Fitting an antibody to a bacterial guanylate cyclase domain-containing protein

How does an antibody cover a surface where oily and charged side chains sit side by side? Burying the oily ones is usually favorable, but stripping water from a charge is costly unless a partner takes its place. That is the problem at this mostly helical site on a bacterial guanylate cyclase domain-containing protein, where methionines and isoleucines lie among lysines and glutamates.

The target sequence: MTSMNEDIAKNIVFDKLLGENSIPVRLRTKSSFSMGEIKILYHALDFLIDFYQEKTEIPKKLALVFVDVYGAFSFREGMYDKKMLNELEDIGIELQDKATQLLS

The starting antibody Fv: VH: QVQLVQSGAEVKKPGASVKVSCKASGYTFTDAEIHWVRQAPGQGLEWVGWINAEYGFAFYAQKFRGRVTMTRDTSISTAYMELSRLRSDDTAVYYCARVLDYLLPSSNWLDPWGRGTLVTVSS VL: QAVLTQPPSVSGAPGQRVTISCTGSSSNFERRPYVHWYQQLPGTAPKLLIYENNKRPSGVPDRFSGSKSGTSASLAITGLQAEDEADYYCQSPEGGYLAYVFGGGTQLTVL

The two are predicted to dock like this:
């Protein structure tokens, strides 16, 4: 339903950041995504940060998602207009901060 | 015409719960979030939270966590806000408002608003 | 939590210009410069007046304008009219894009 749990949160993170329909792939193919998808992803990551706060291990697949998450949202000048480049970079910075919190 | 039609006024006693509805029309319901904002008599606007219509996930202002639940039914394009363990200071007009989720991250304004639902909590 | 500070009230005579400020308390306000404004006429729901700092939706007269610089945003009303008597609220996102914050509201009185 509307309640977040570990399995739902992980599946959101995998769906949005890993695999062929993920946001990073869509950015490289210039396909669309929505801010609603980014907000749900942030919410899932915040849940996981809290869930794993007192734990010493996380699933390897979850850790793999963050190996290049900042770079996934960074583009050279000319790939997108300046406003879009800045907003994408802001998303990447926020995701990297949440990854750092999760893995700390 | 994009419209948000809210359920009618409610009178409740302290300790009870209230569930307010917000029926959307004139746009694709799953393209947006429904936000809830309340206004106590003579006071300003206070953001309560949002629900994403497509995914059914909600996020609440810290003040309301543990007492508020937001849900939706996509088959009738309707969002709901339920507030439990009511207190007299929960007396307010509760508005729903739309934020389109396919806009850029900086495009997060509320338009349109419902007309509001007065919830009165009294002994 | 982040706070958006507005003056509690402003006033002006018909035909005059008034401004309403909205000042953010966090560095996120400077980095995320978009502020939206709402008008609430007595006894009615709020209505979007200005979006993305300075854009007007269809139907809003050009005597309403907005700007944002640094930690402060401003709503300006020129050619003040009696029907402009209302409460005005600014709004901005906060808390990592998940939360929304309204200013405390400004009561505009037309003298």
């Amino acid at each position: 339903m509307t309640s977040m749990n570990e399995d739902i949160a992980k599946n959101i993170v995998f769906d949005k950041l890993l695999g062929e329909n993920s946001i990073p792939v869509r950015l490289r193919t210039k396909s669309s995504f929505s801010m609603g998808e980014i907000k749900i992803l942030y919410h899932a990551l915040d849940f996981l940060i809290d869930f794993y706060q007192e734990k010493t291990e996380i699933p390897k697949k979850l850790a793999l998602v963050f190996v290049d998450v900042y770079g996934a949202f960074s583009f050279r000048e000319g790939m997108y207009d300046k406003k879009m480049l800045n907003e994408l970079e802001d998303i990447g910075i926020e995701l990297q901060d949440k990854a750092t919190q999760l893995l700390s | 015409q994009v419209q948000l039609v809210q359920s009618g006024a409610e009178v409740k006693k302290p300790g009870a719960s209230v569930k307010v509805s917000c029926k959307a029309s004139g746009y694709t319901f799953t393209d947006a979030e429904i936000h809830w904002v309340r206004q106590a008599p003579g006071q300003g606007l206070e953001w309560v939270g949002w629900i994403n219509a497509e995914y059914g996930f909600a996020f609440y202002a810290q003040k309301f966590r543990g007492r508020v639940t937001m849900t939706r039914d996509t088959s009738i394009s309707t969002a709901y806000m339920e507030l439990s363990r009511l207190r007299s200071d929960d007396t307010a007009v509760y508005y729903c408002a739309r934020v389109l989720d396919y806009l850029l991250p900086s495009s997060n304004w509320l338009d349109p608003w419902g007309r509001g639902t007065l919830v009165t909590v009294s002994s | 939590q982040a706070v958006l500070t507005q003056p509690p009230s402003v006033s002006g005579a018909p035909g005059q210009r008034v401004t309403i400020s909205c000042t953010g308390s966090s560095s996120n306000f400077e980095r995320r410069p978009y502020v939206h404004w709402y008008q609430q006429l007595p006894g009615t729901a709020p209505k979007l007046l200005i979006y993305e700092n300075n854009k007007r939706p269809s139907g809003v007269p050009d005597r309403f304008s907005g700007s944002k610089s640094g930690t402060s945003a401003s709503l300006a009303i020129t050619g003040l009219q009696a029907e402009d008597e209302a409460d005005y609220y600014c709004q901005s996102p906060e808390g990592g894009y998940l939360a929304y914050v309204f200013g405390g509201g400004t009561q505009l009185t037309v003298l």

Every structure and outcome here is computed, with no affinity measured. Antibody residues are labelled VH or VL and numbered sequentially along each chain; residues without a chain label belong to the target. Each round mutates the best design so far, called the reference, and only improvements carry forward.

In round 1, variant VH S106R is predicted to behave as a severely compromised binder. VH Ser106, in CDR-H3, hydrogen bonds to target Glu87. Arginine might seem a natural partner for glutamate, but the variant cannot be placed reliably on the target. A plausible inference is that the space suits a small hydroxyl and cannot take a long side chain.

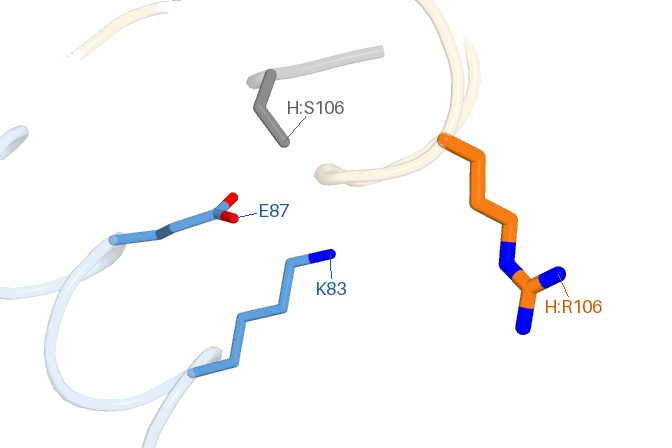
VH S106R laid onto the earlier pose near target Lys83 and Glu87, with the old side chain gray, the new one orange and target residues blue. Only one of the repeated predictions is pictured each time, with dashes for its possible hydrogen bonds; the text goes by what most predictions agree on, which may be fewer bonds.

For round 2's VH A58S variant, predicted binding strength seems level with the reference. This CDR-H2 alanine only grazes His43, and serine adds just a brush with Thr2, finding no hydrogen bond to the target. Elsewhere, VL Tyr97 gains contact with Met35 while VH Tyr55 lets go of Glu37.

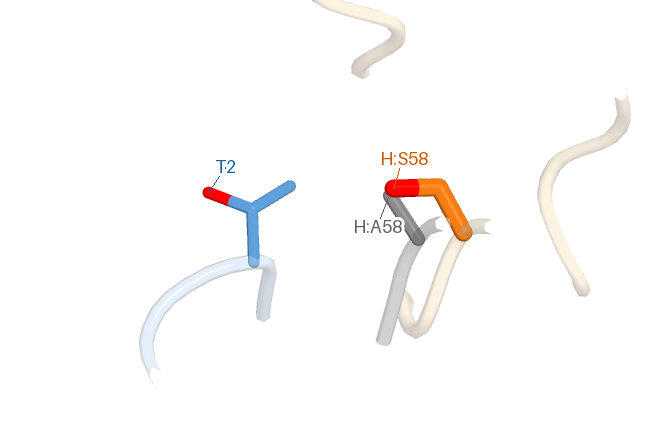
VH A58S beside target Thr2.

Round 3 tries VH G56M, and honestly, the modelled mutant looks like a wash. The CDR-H2 glycine has no lasting contact with the target. Methionine skims Met1 and Thr2 at the chain's tip, probably too exposed a spot to bury it, and VH Phe57 loses Met4.

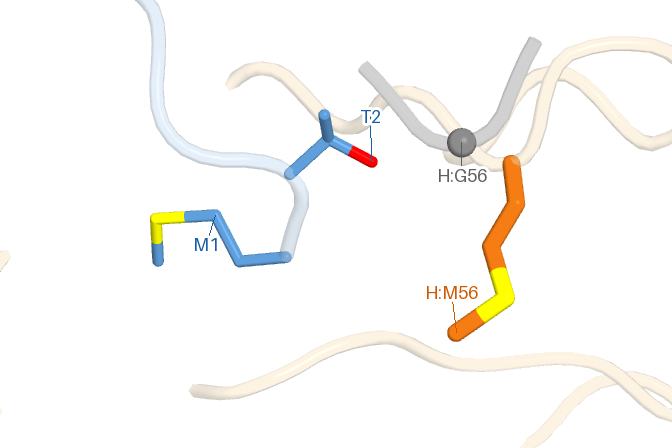
VH G56M near target Met1 and Thr2.

In round 4, our calculations indicate that VH G56A with VL L98F is neutral toward complex formation. The alanine hardly reaches Thr2, and the CDR-L3 phenylalanine rests against Lys39 and Tyr42 just as leucine does. The pose shifts, gaining contacts such as VH Leu104 with Phe33 and losing others such as VH Tyr55 with Glu37, apparently an even trade.

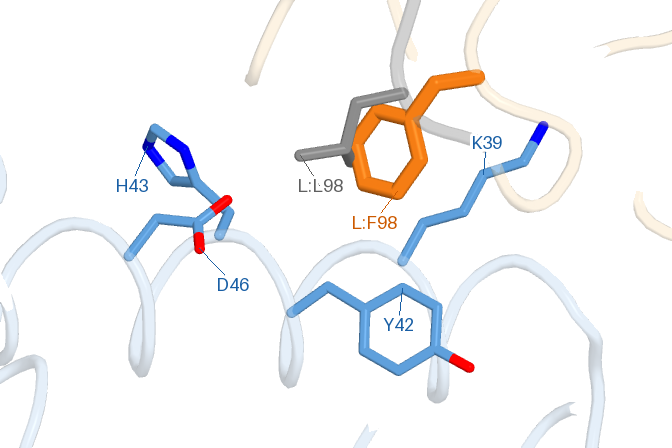
VL L98F among target Lys39, Tyr42, His43 and Asp46.

Once VH L103G and VH L104I are introduced in round 5, the antibody becomes a tighter predicted binder. In CDR-H3, VH Leu104 lies against charged Lys83 and Glu87, whereas isoleucine, in a shifted pose, settles among Phe33, Met35 and Met84, more natural company for a hydrocarbon. VH Leu103 only brushes Met35, and its glycine replacement lightly skirts Phe33 through Met35. VH Pro105 moves from Met35 and Glu87 to Lys83 and Met84. Glycine may give the loop freedom to reseat, though neither mutation can be credited alone. Both enter the new reference.

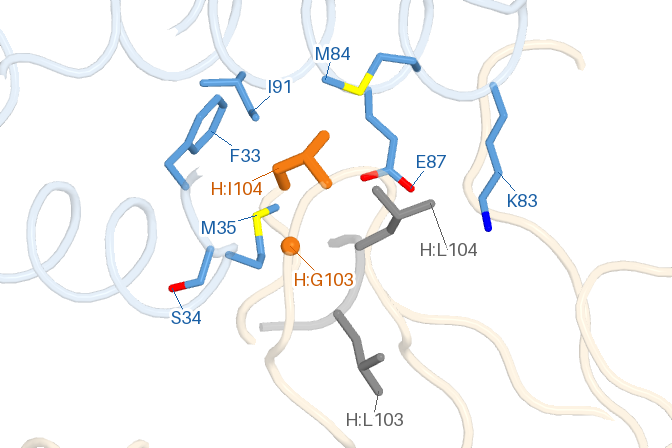
VH L103G and VH L104I with target residues including Phe33, Met35, Lys83, Met84 and Glu87.

The round 6 variant, VH E33W with VL Y34R, is predicted to behave as a badly compromised binder. In CDR-H1, VH Glu33 forms a salt bridge with Lys39; tryptophan covers Gly36, Lys39 and Ile40 but offers no countercharge. In CDR-L1, VL Tyr34 leans on Lys83, while arginine pairs with Glu87 instead. VH Trp50 also loses Lys39. Leaving that lysine without its acid is a likely cost, although either mutation could be responsible.

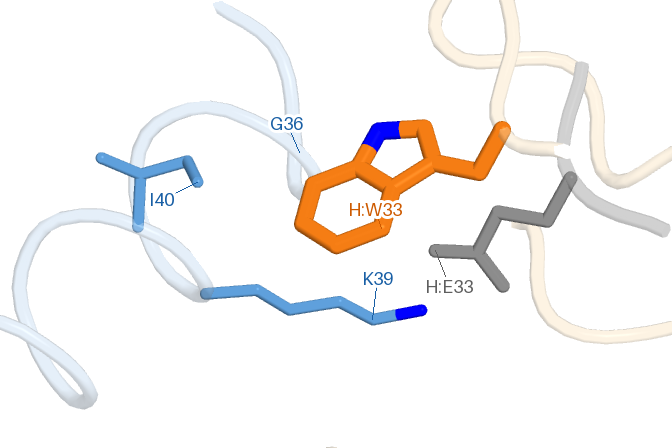
VH E33W beside target Gly36, Lys39 and Ile40.

For round 7's VH P105N variant, computed binding strength seems far lower than for the reference. Proline sits against Lys83 and Met84, and with asparagine no dependable arrangement of the complex emerges. Proline's ring restricts the backbone as well as supplying nonpolar surface, so it may hold CDR-H3 in shape.

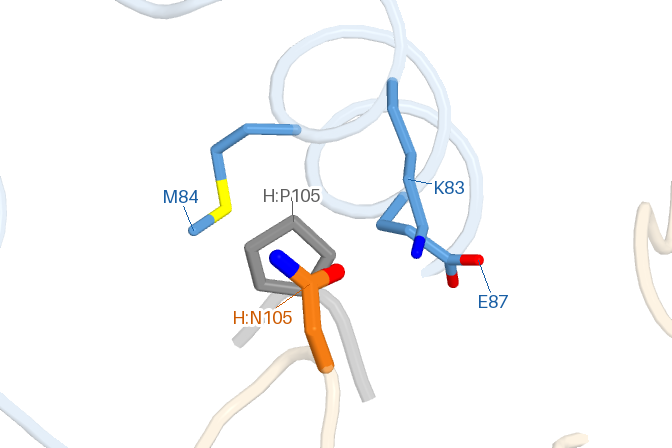
VH P105N with target Lys83, Met84 and Glu87.

Round 8 brings VL G95N, which honestly looks like a draw in the prediction. This CDR-L3 glycine is only just within reach of Asp90, and asparagine makes no consistent contact, suggesting a peripheral position. VH Phe57 slips off Lys39 at no evident cost.

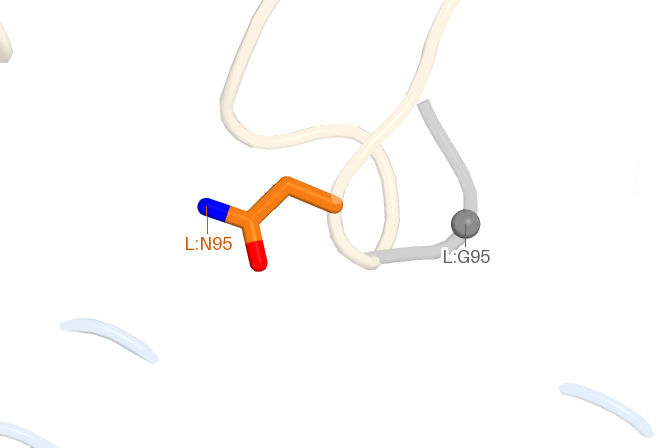
VL G95N with the old binder laid onto the new pose and no target residue close enough to draw.

Our calculations in round 9 indicate that VH Y102L with VH I104E disfavors complex formation. VH Tyr102 has only glancing contact with Phe33 and Ser34, which leucine loses. Glutamate gives up all of isoleucine's packing with Phe33, Met35 and Met84. A carboxylate is poorly suited to that oily patch, making it the likelier culprit, though the pair does not isolate it.

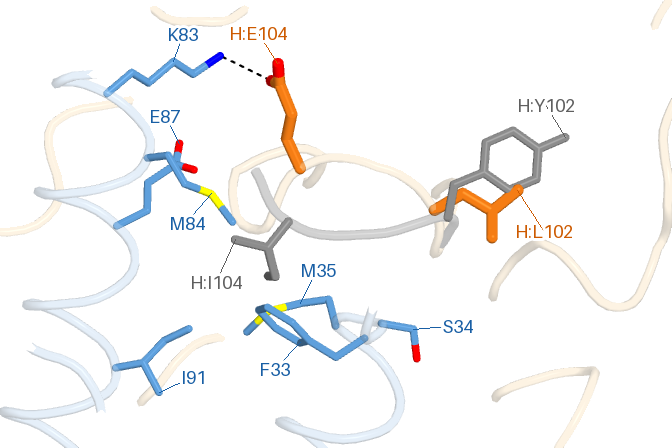
VH Y102L and VH I104E with target residues including Phe33, Ser34, Met35 and Met84.

Once VH N108Y is introduced in round 10, the antibody is expected to bind more weakly. The CDR-H3 asparagine scarcely meets Glu87, while tyrosine presses against Met35 and Lys39, and VL Tyr100 gains a hydrogen bond to Lys39. However, VL Glu52 loses its salt bridge with Lys83, and VH Phe57 leaves Lys39. The added bulk may disturb more than it contributes.

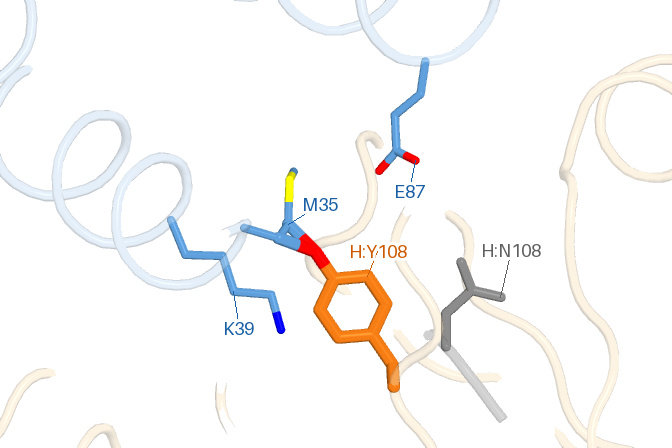
VH N108Y near target Met35, Lys39 and Glu87.

In round 11, variant VH P105V with VL Y34F behaves in the model as a greatly weakened binder. In the reference, proline contacts Lys83 and Met84, and tyrosine contacts Lys83. The variant has no trustworthy pose, so contacts cannot apportion blame. Still, polar and nonpolar replacements for this proline both accompany large losses, which fits a role in shaping the backbone.

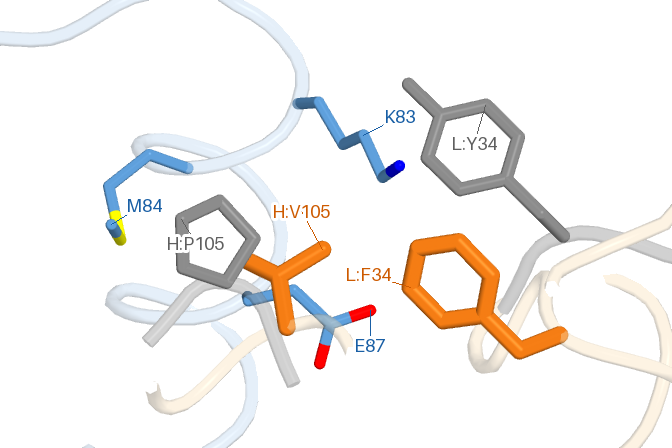
VH P105V and VL Y34F with target Lys83, Met84 and Glu87.

For round 12's VH F57I variant, predicted binding strength seems higher than for the reference. Phenylalanine spans Lys39 and Ile40, whereas isoleucine keeps only Ile40. Its CDR-H2 neighbors gain, though: VH Asn52 meets Ile40, VH Phe59 rests on His43, and the VH Ala58 backbone hydrogen bonds to His43. The smaller hydrophobe may let the loop sit closer to the helix, outweighing VL Tyr97's lost Glu87 contact and backbone hydrogen bond to Lys39. This mutation joins the reference.

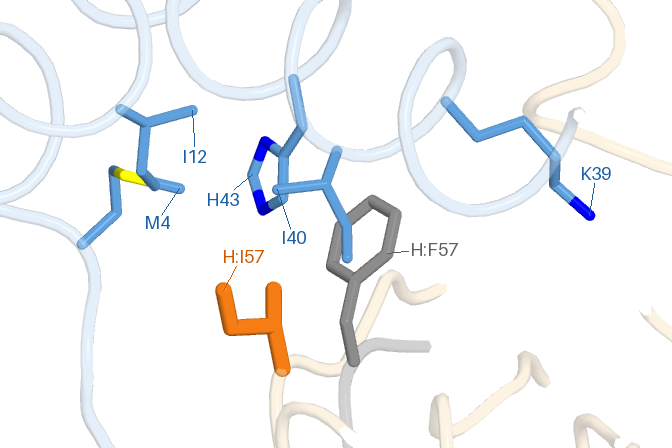
VH F57I among target Met4, Ile12, Lys39, Ile40 and His43.

Round 13 tests VH G103I, and honestly, the modelled mutant looks like a step backward. Isoleucine turns glycine's faint touch on Phe33 into real packing, and VH Tyr102 gains a backbone hydrogen bond with Met35. But VH Ile104 loses Phe33, Met35 and Leu88. A bulky side chain here appears to displace its neighbor from the hydrophobic patch.

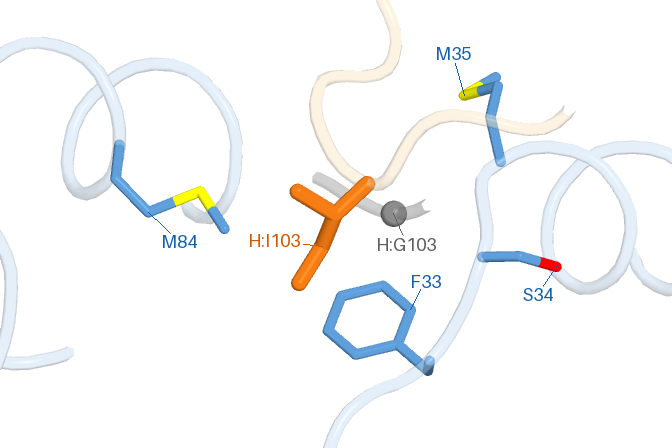
VH G103I beside target Phe33, Ser34, Met35 and Met84.

For round 14, our calculations indicate that VH I57D with VL Y97Q works against complex formation. Aspartate contacts His43 in place of Ile40, which VH Asn52 also loses, and VH Tyr55 drops its hydrogen bond to Lys16. In CDR-L3, tyrosine lies against Met35 and Lys39; glutamine keeps Met35 and hydrogen bonds to Glu87 and, through its backbone, Lys39. Those polar gains may not repay the lost cover on Ile40, but the two effects cannot be separated.

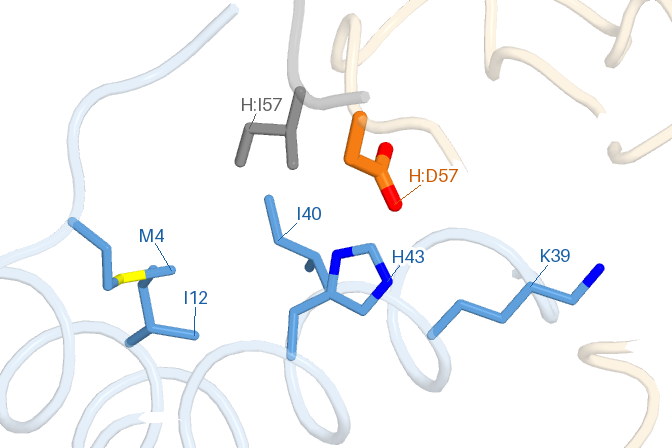
VH I57D among target Met4, Ile12, Lys39, Ile40 and His43.

Once VH Y55N is introduced in round 15, the antibody becomes a far weaker predicted binder. This CDR-H2 tyrosine lays its ring against Glu37 and Ile40 and hydrogen bonds to Lys16. Asparagine keeps none of these contacts. It can form hydrogen bonds too, but is presumably too short to reach.

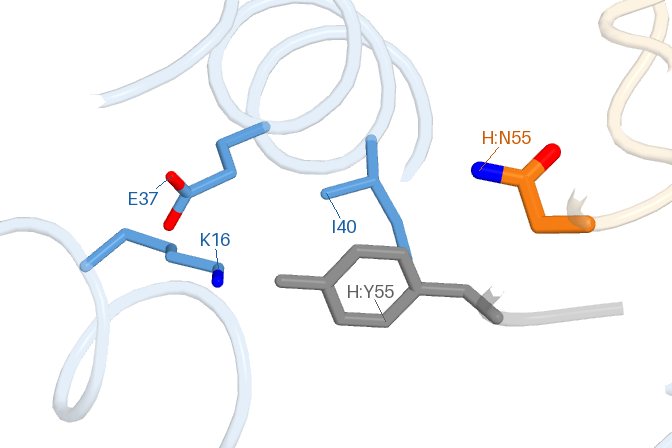
VH Y55N with target Lys16, Glu37 and Ile40.

In round 16, variant VH W50Y is predicted to behave as a much poorer binder. Both rings lie against Lys39, so the direct contact does not explain the drop. Elsewhere in CDR-H2, VH Asn52 loses Ile40, VH Tyr55 loses Glu37, and VH Ala58 loses its hydrogen bond to His43. The larger tryptophan may brace the whole loop.

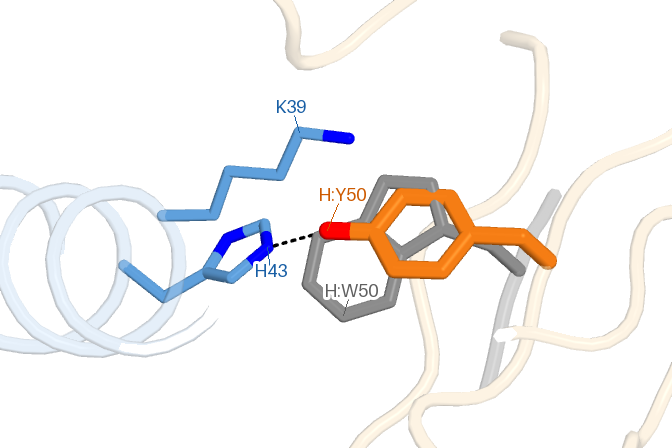
VH W50Y beside target Lys39 and His43.

The best design overall comes from round 12 and carries VH F57I, VH L103G and VH L104I. It is predicted to bind far better than the starting antibody, with moderate confidence in the modelled interface.

Its sequence: VH: QVQLVQSGAEVKKPGASVKVSCKASGYTFTDAEIHWVRQAPGQGLEWVGWINAEYGIAFYAQKFRGRVTMTRDTSISTAYMELSRLRSDDTAVYYCARVLDYGIPSSNWLDPWGRGTLVTVSS VL: QAVLTQPPSVSGAPGQRVTISCTGSSSNFERRPYVHWYQQLPGTAPKLLIYENNKRPSGVPDRFSGSKSGTSASLAITGLQAEDEADYYCQSPEGGYLAYVFGGGTQLTVL

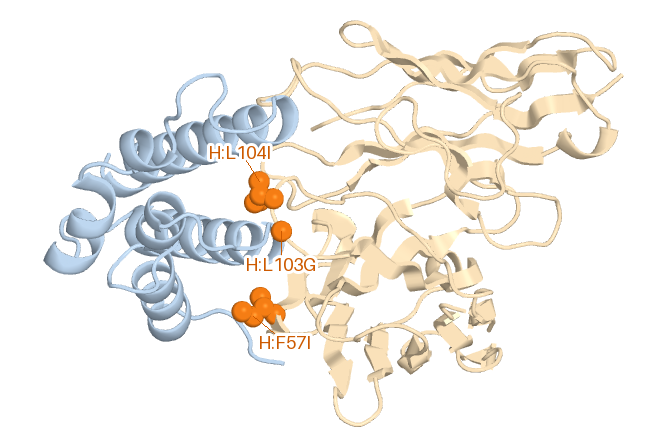
The whole final complex, with the target pale blue, the antibody pale orange and side chains that differ from the start as orange spheres.

Against this target, the predictions favor a CDR-H3 that seats a hydrophobic side chain, VH Ile104, among Phe33, Met35, Met84 and Leu88. Around it they prefer tiny VH Gly103, rigid VH Pro105 and small, polar VH Ser106 facing Glu87. Along the helix bearing Ile40 and His43, they favor compact, nonpolar VH Ile57, along with the large aromatics VH Trp50 on Lys39 and VH Tyr55 reaching Lys16.

The favored design also gives the target's charges partners: VH Glu33 for Lys39, VL Glu52 for Lys83, and VL Arg31 and VL Arg32 for Asp90, although none is tested alone. Mutations at the fringe, at VH 56, VH 58 and VL 95, make little difference. The predictions argue against acids in place of either new isoleucine, extra bulk at VH 103, VH 106 or VH 108, replacing the proline, and shrinking VH Trp50 or VH Tyr55. They favor side chains that match the surface they face while leaving their neighbors well seated.